The target is a DnaJ domain-containing protein from Chloroflexota, possibly just one domain of it: MQTYNAVLLPYYRILDVDITANFDDIKKKYRELARLYHPDLNKSRHATELMQSINEAYRKIAAHFGG

The starting design is a 78-residue minibinder: SEEKEEKILAINREFNAKIGAVIAAFDEFEEEYEKDVKENGASPEALKEYEEEDKKADKELLALFKEDEAKLAEVRAQ

Modelled complex:
Amino acid sequence: MQTYNAVLLPYYRILDVDITANFDDIKKKYRELARLYHPDLNKSRHATELMQSINEAYRKIAAHFGG
Amino acid sequence: SEEKEEKILAINREFNAKIGAVIAAFDEFEEEYEKDVKENGASPEALKEYEEEDKKADKELLALFKEDEAKLAEVRAQ
């Protein structure tokens, strides 16, 4: 039986990562997305809100892996 | 309230800027690392240095997340 937390599935989808991704891959994907939506490149309210969604998703997943 | 929402937005914009700075610093390191590996190969010492910088960046990001969460909680409790 796979050891994953189904509560986290929406967060995996926000980061566009597979549920089988290891934490190193999730971390690298987060940094890639944060780079793309960095406020210096896009200061719109939409970009700020999208970045907040990405941050929340990573925060929840990182907490699962011990922080 | 509208005032509370403005405070939350300001806190999150500042947080996003700090995240950007951490990532930019790691990106500068990674560019130099990639040049070194291309020229000299991925020595055990280079791989260890990469891991250390990667962990440092991640630790700094996680610390920023905790700081942001604390600031947001303070505003929401008002």

The site is mostly helical and rich in basic side chains, including target Lys27, Arg31, Arg35, Arg45 and Arg59. At the start, the binder's first helix sets Asn12, Phe15 and Asn16 against the area around target Gln52 and Asn55, while its second reaches target Lys27, Tyr30 and Tyr58. All structures and changes in binding described here come from computation, not from measurement. Each round edits the parent sequence, meaning the best design so far.

Round 1 puts phenylalanine in place of Ala57, a second-helix residue that only grazes target Arg31. The variant scores above the starting design and becomes the parent sequence. The ring lies against target Lys27 and Arg31, whose long hydrocarbon stems probably offer it a nonpolar surface. Elsewhere, binder Asp54 loses its salt bridge to target Arg31, and binder Glu6 gains one to target Arg45.

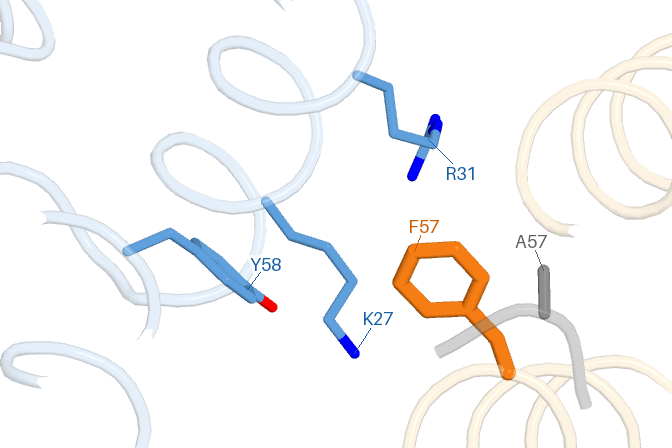
Phenylalanine (new, orange) in place of Ala57 (old, gray), with target Lys27, Arg31 and Tyr58 in blue. Only one of the repeated predictions is pictured each time, with dashes for its possible hydrogen bonds; the text follows the consensus of the predictions, so the two can differ.

Round 2 tries leucine in place of Asp27, which forms salt bridges from the first helix to target Arg31 and Arg35. Predicted affinity is far lower, and the edit is dropped. No reliable bound arrangement emerges, so the loss of charge pairing is only a plausible cause.

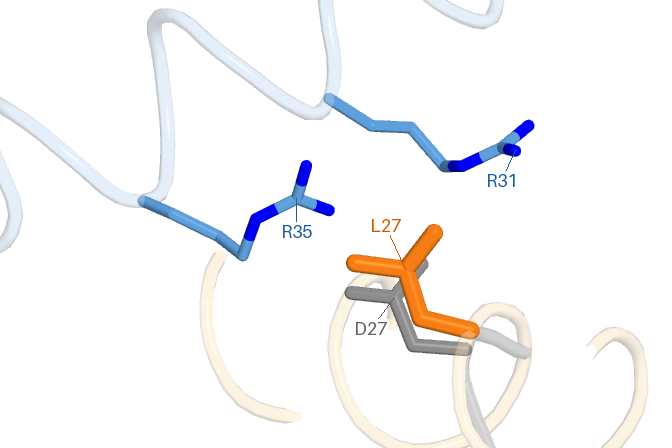
Leucine in place of Asp27, laid onto the earlier design's pose beside target Arg31 and Arg35.

In round 3, serine goes in place of Ala24, a first-helix residue with no consistent target contact. The edit is predicted to be neutral and is not kept. Serine finds no lasting partner either, which probably explains why the added hydroxyl matters so little.

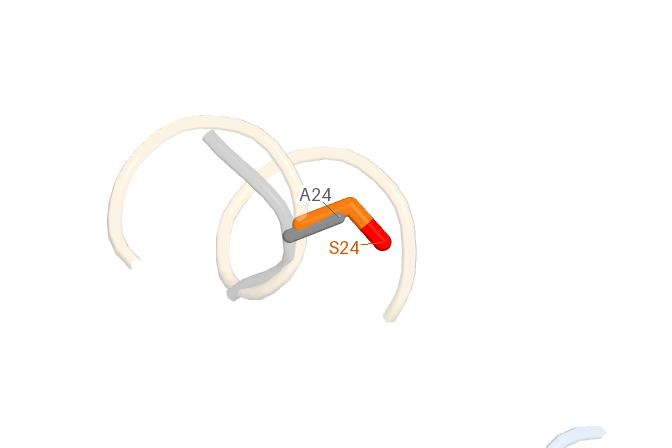
Serine in place of Ala24, with no target residue near enough to draw.

Round 4 combines glutamine in place of Asn12, glutamate in place of Ile23, histidine in place of Tyr50 and glutamate in place of Asp58. In the parent sequence, Asn12 rests on target Gln52, Ile23 rests on target Arg31, Asp58 pairs with target Lys27, and Tyr50 has no regular partner. The combination scores far below the parent sequence and is discarded. The binder cannot be placed with confidence, and no single edit can be blamed.

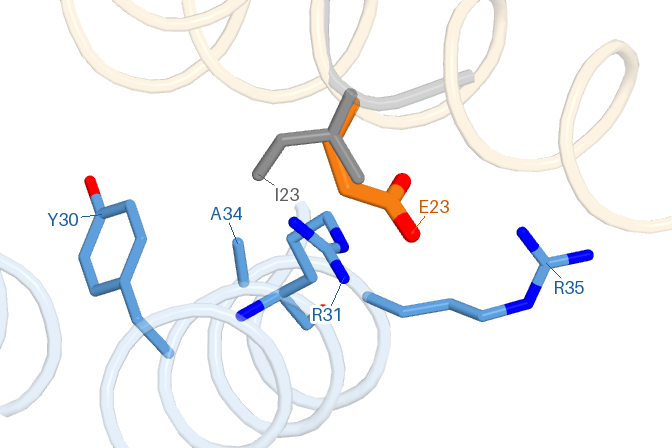
Glutamate in place of Ile23, near target Tyr30, Arg31, Ala34 and Arg35.

Round 5 puts methionine in place of Phe65, whose ring extends from the second helix onto target Asn55, Tyr58 and Arg59. This is predicted to be deleterious, so phenylalanine stays. Methionine reaches the same residues plus target Tyr30, and binder Asn12 gains a hydrogen bond to target Gln52. These contacts do not explain the decline.

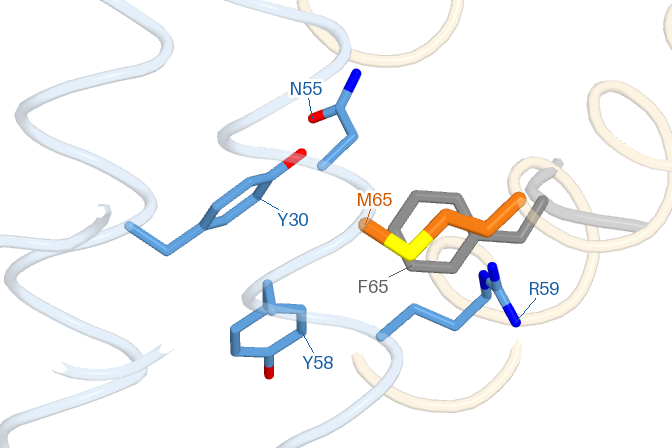
Methionine in place of Phe65, among target Tyr30, Asn55, Tyr58 and Arg59.

Round 6 has tyrosine in place of Asp27, the partner of target Arg31 and Arg35, and valine in place of Leu61, which sits against target Tyr30 and Tyr58. The pair scores far below the parent sequence and is set aside. The new tyrosine hydrogen-bonds to the backbone of target Arg31 and leans on target Arg35, but cannot form salt bridges. The shorter valine no longer reaches target Tyr30, and binder Glu6 and Leu9 lose hold of target Arg45. Either edit could be responsible.

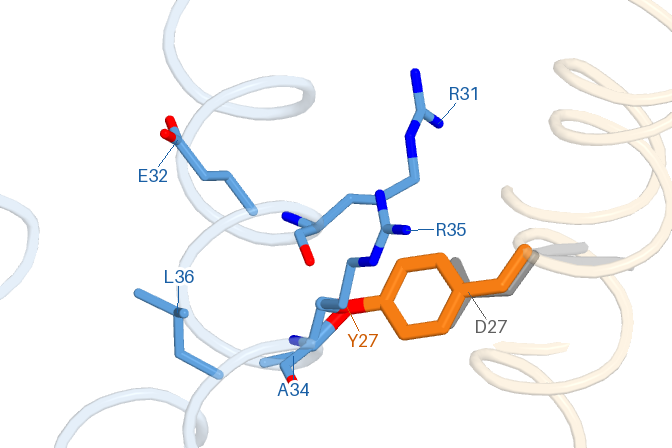
Tyrosine in place of Asp27, with the old binder laid onto the new pose near target Arg31, Glu32 and Arg35.

Round 7 brings asparagine in place of Ile19, tyrosine in place of Phe26, glutamine in place of Asp27 and isoleucine in place of Leu61. Beforehand, Ile19 brushes target Tyr30 and Asn55, Phe26 lies on target Arg31, and Asp27 and Leu61 have the partners just described. Predicted affinity falls steeply, and none of the edits is kept. There is no trustworthy model of this complex, though lost charge pairing and disturbed nonpolar packing are both possible causes.

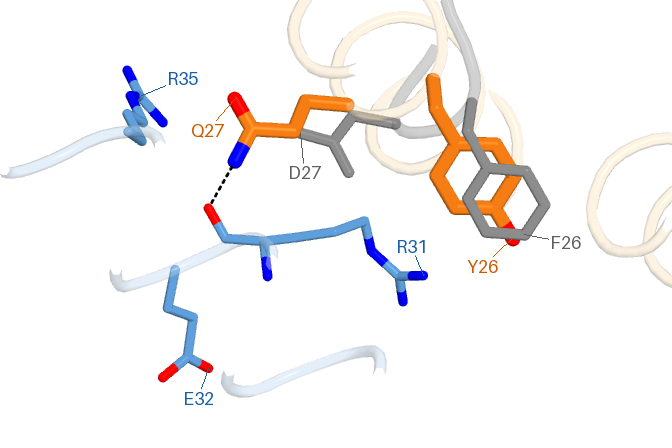
Glutamine in place of Asp27 and tyrosine in place of Phe26, with target Arg31, Glu32 and Arg35.

Round 8 tests aspartate in place of Glu6, which pairs with target Arg45 from early in the first helix. The variant scores about level with the parent sequence, which keeps its glutamate. The salt bridge survives, suggesting that either acid has enough reach.

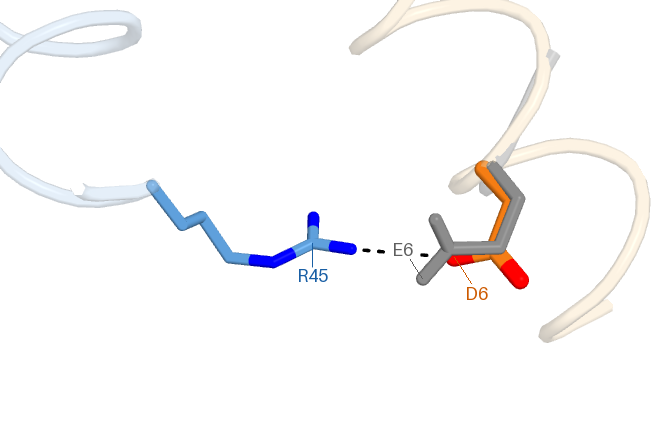
Aspartate in place of Glu6, beside target Arg45.

Round 9 puts tryptophan in place of Asp27, the acid bridging target Arg31 and Arg35. The edit is predicted to be strongly deleterious and is rejected. The indole settles against target Arg35 and Leu41, and the binder shifts, losing the contacts its Glu6 and Leu9 make around target Arg45 and Thr48. Accommodating so large a ring may pull the far end of the helix out of position.

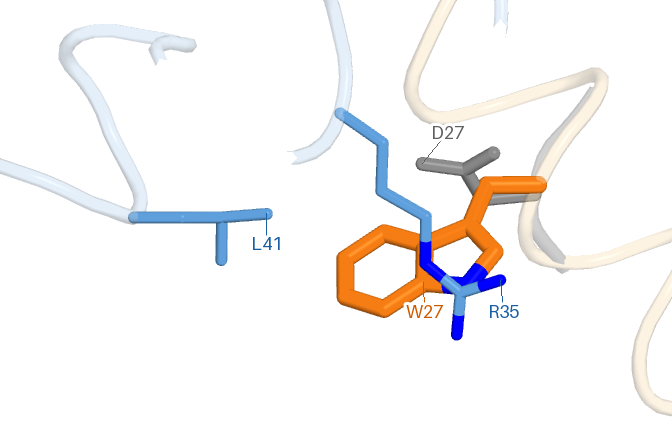
Tryptophan in place of Asp27, with the old binder laid onto the new pose near target Arg35 and Leu41.

Round 10 combines alanine in place of Ile23, leucine in place of Asp27, aspartate in place of Lys66 and asparagine in place of Asp68. Of the old residues, Ile23 touches target Arg31, Asp27 bridges target Arg31 and Arg35, Lys66 has no steady partner, and Asp68 skims target Gln52. Predicted affinity is higher, and all four edits enter the parent sequence.

Binder Ala23 still meets target Arg31, Leu27 lies along both arginines, and positions 66 and 68 make no stable contact. Binder Ala17 now engages the target loop at His38 and Pro39, although binder Glu30 loses a salt bridge to target Arg31. The leucine that scores so poorly alone in round 2 evidently depends on its company. Perhaps trimming position 23, one helical turn away, lets the helix sit closer, but no variant isolates that effect.

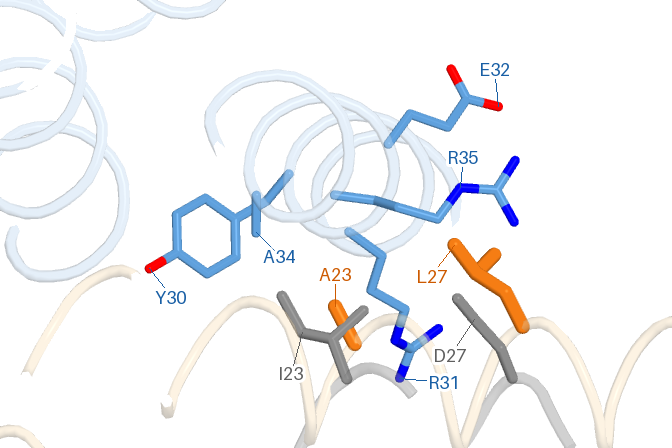
Leucine in place of Asp27 and alanine in place of Ile23, with target Tyr30, Arg31, Glu32, Ala34 and Arg35.

In round 11, glutamate goes in place of Asp54, which now forms salt bridges from the second helix to target Lys27 and Arg31. The variant scores below the parent sequence and is dropped. Both bridges persist, but the longer side chain brings its negative charge near target Asp24, so repulsion is the likely cost.

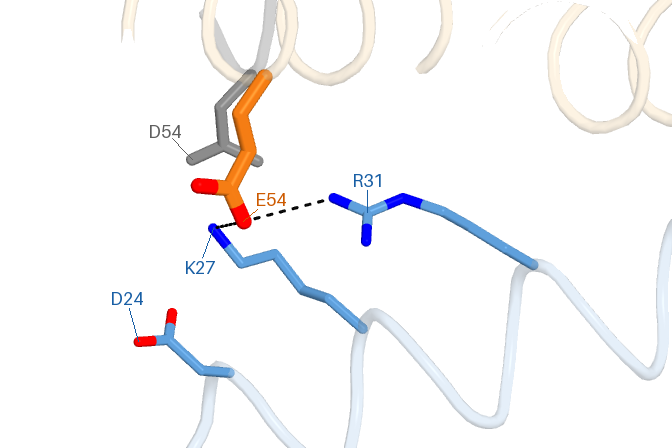
Glutamate in place of Asp54, with target Asp24, Lys27 and Arg31.

Round 12 tries aspartate in place of Ala21, a first-helix residue in marginal contact with target His38. The edit is predicted to be beneficial and is carried forward. The carboxylate hydrogen-bonds to that histidine, probably giving the binder a firmer hold on the loop.

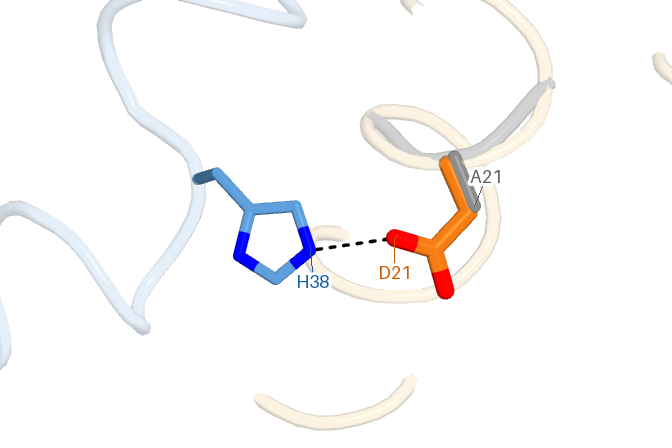
Aspartate in place of Ala21, beside target His38.

Round 13 introduces histidine in place of Leu27, aspartate in place of Glu30, tyrosine in place of Asp54 and asparagine in place of Phe65. Going in, Leu27 covers target Arg31, Glu32 and Arg35, and Glu30 grazes target Lys28. Asp54 pairs with target Lys27 and Arg31, while Phe65 rests on target Asn55 and Arg59. Predicted affinity is much lower, so the parent sequence stands.

The binder shifts, with His27 hydrogen-bonding to target Arg35 and Asn65 to target Tyr30. However, the salt bridges from position 54 vanish, and binder Phe57 leaves target Lys27 and Tyr30. The new hydrogen bonds seem a poor exchange for these losses, though the edits cannot be judged separately.

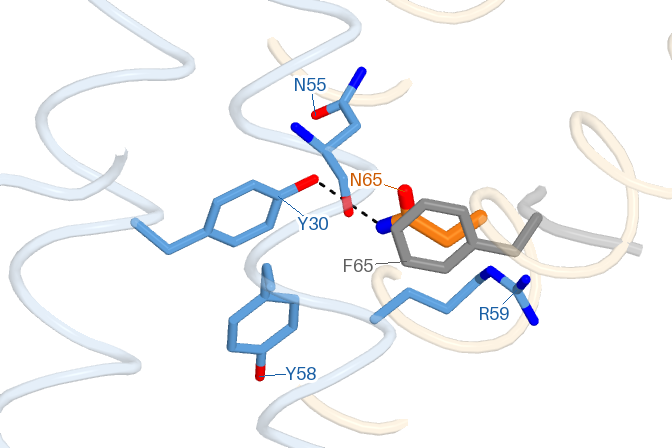
Asparagine in place of Phe65, among target Tyr30, Asn55, Tyr58 and Arg59.

Round 14 pairs aspartate in place of Glu5, which has no persistent target contact, with methionine in place of Phe65, which lies on target Asn55 and Arg59. The variant scores above the parent sequence and replaces it. Binder Asp5 just reaches target Arg45, and Met65 keeps the ring's partners. Nearby, binder Asp66 gains a salt bridge to target Arg59, and binder Asn68 a hydrogen bond to target Gln52. Flexible methionine may help these neighbors engage, and their absence in round 5 would fit its poorer showing there. Asp5 could also contribute.

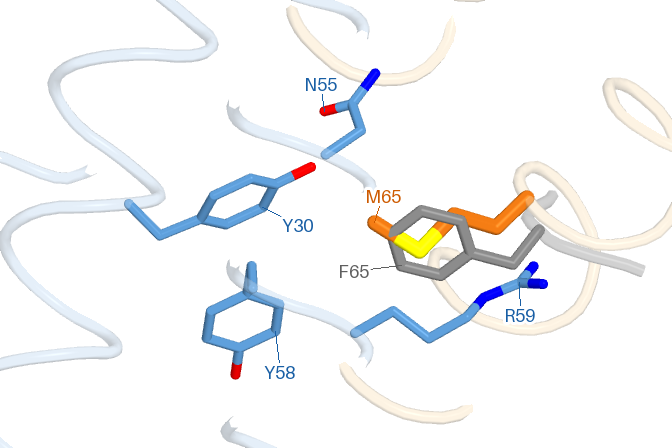
Methionine in place of Phe65, with target Tyr30, Asn55, Tyr58 and Arg59.

Round 15 revisits glutamate in place of Asp54, still paired with target Lys27 and Arg31. Predicted affinity is lower, and aspartate is retained. As in round 11, the bridges hold but the longer acid approaches target Asp24, again suggesting repulsion. Binder Phe57 also loses contact with target Tyr30.

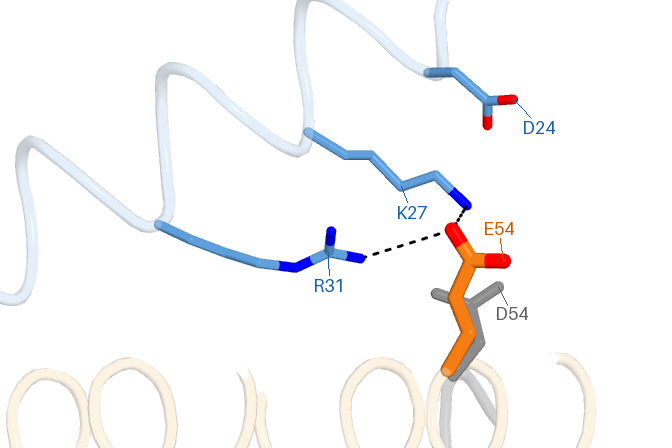
Glutamate in place of Asp54, near target Asp24, Lys27 and Arg31.

Round 16 puts tyrosine in place of Phe57, which now nestles against target Tyr30 and Arg31. The variant scores far below the parent sequence and is not kept. The ring stays on target Arg31 but leaves target Tyr30, and binder Asp54 loses its bridge to that arginine, while more distant contacts rearrange. The added hydroxyl may fit poorly in a snug, largely nonpolar space.

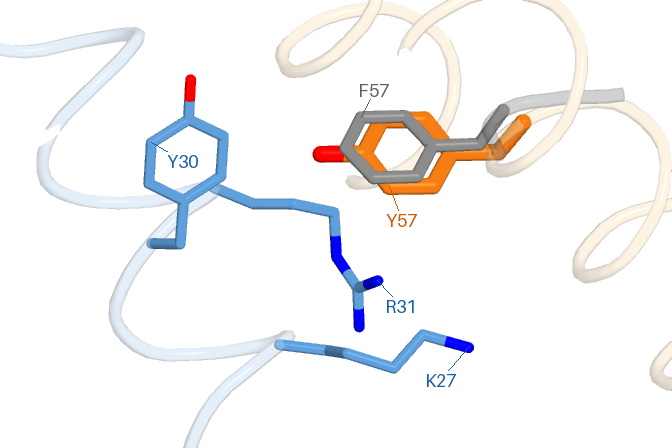
Tyrosine in place of Phe57, with target Lys27, Tyr30 and Arg31.

The best design comes from round 14, and its predicted affinity is far higher than that of the start: SEEKDEKILAINREFNAKIGDVAAAFLEFEEEYEKDVKENGASPEALKEYEEEDKKFDKELLALMDENEAKLAEVRAQ

It carries Asp5, Asp21, Ala23, Leu27, Phe57, Met65, Asp66 and Asn68, and its interface is modelled with confidence.

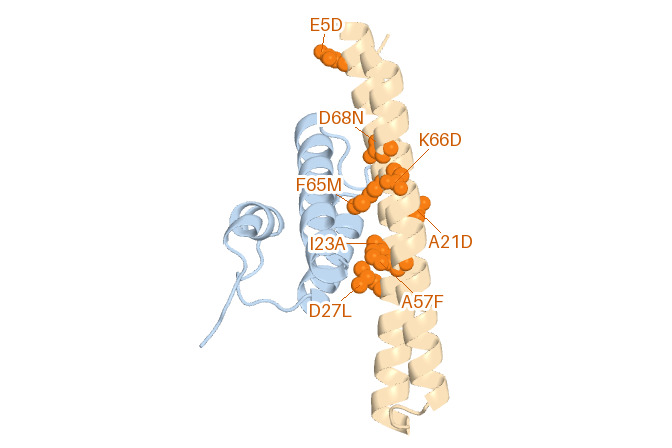
The final complex, with the target pale blue, the binder pale orange and the side chains that differ from the start as orange spheres.

The predictions favor a binder that lays nonpolar side chains over the target's tyrosines and arginine stems. Binder Ala23, Phe26, Leu27 and Phe57 gather around target Arg31, Leu61 covers target Tyr30 and Tyr58, and Met65 meets target Asn55 and Arg59. Around that patch they favor well-placed acids: either glutamate or aspartate at position 6 for target Arg45, Asp21 for target His38, Asp54 and Asp58 for target Lys27, and Asp66 for target Arg59. Binder Asn16, never edited, supplies hydrogen bonds to target Thr48, Gln52 and Asn55.

Phe57 and Asp21 are the predicted gains shown by single edits, whereas Leu27 and Met65 are favored only alongside other changes. The predictions argue against a longer acid at position 54, a ring hydroxyl at 57, a bulky aromatic at 27, and removing the charge at 27 while leaving the rest of the binder unchanged.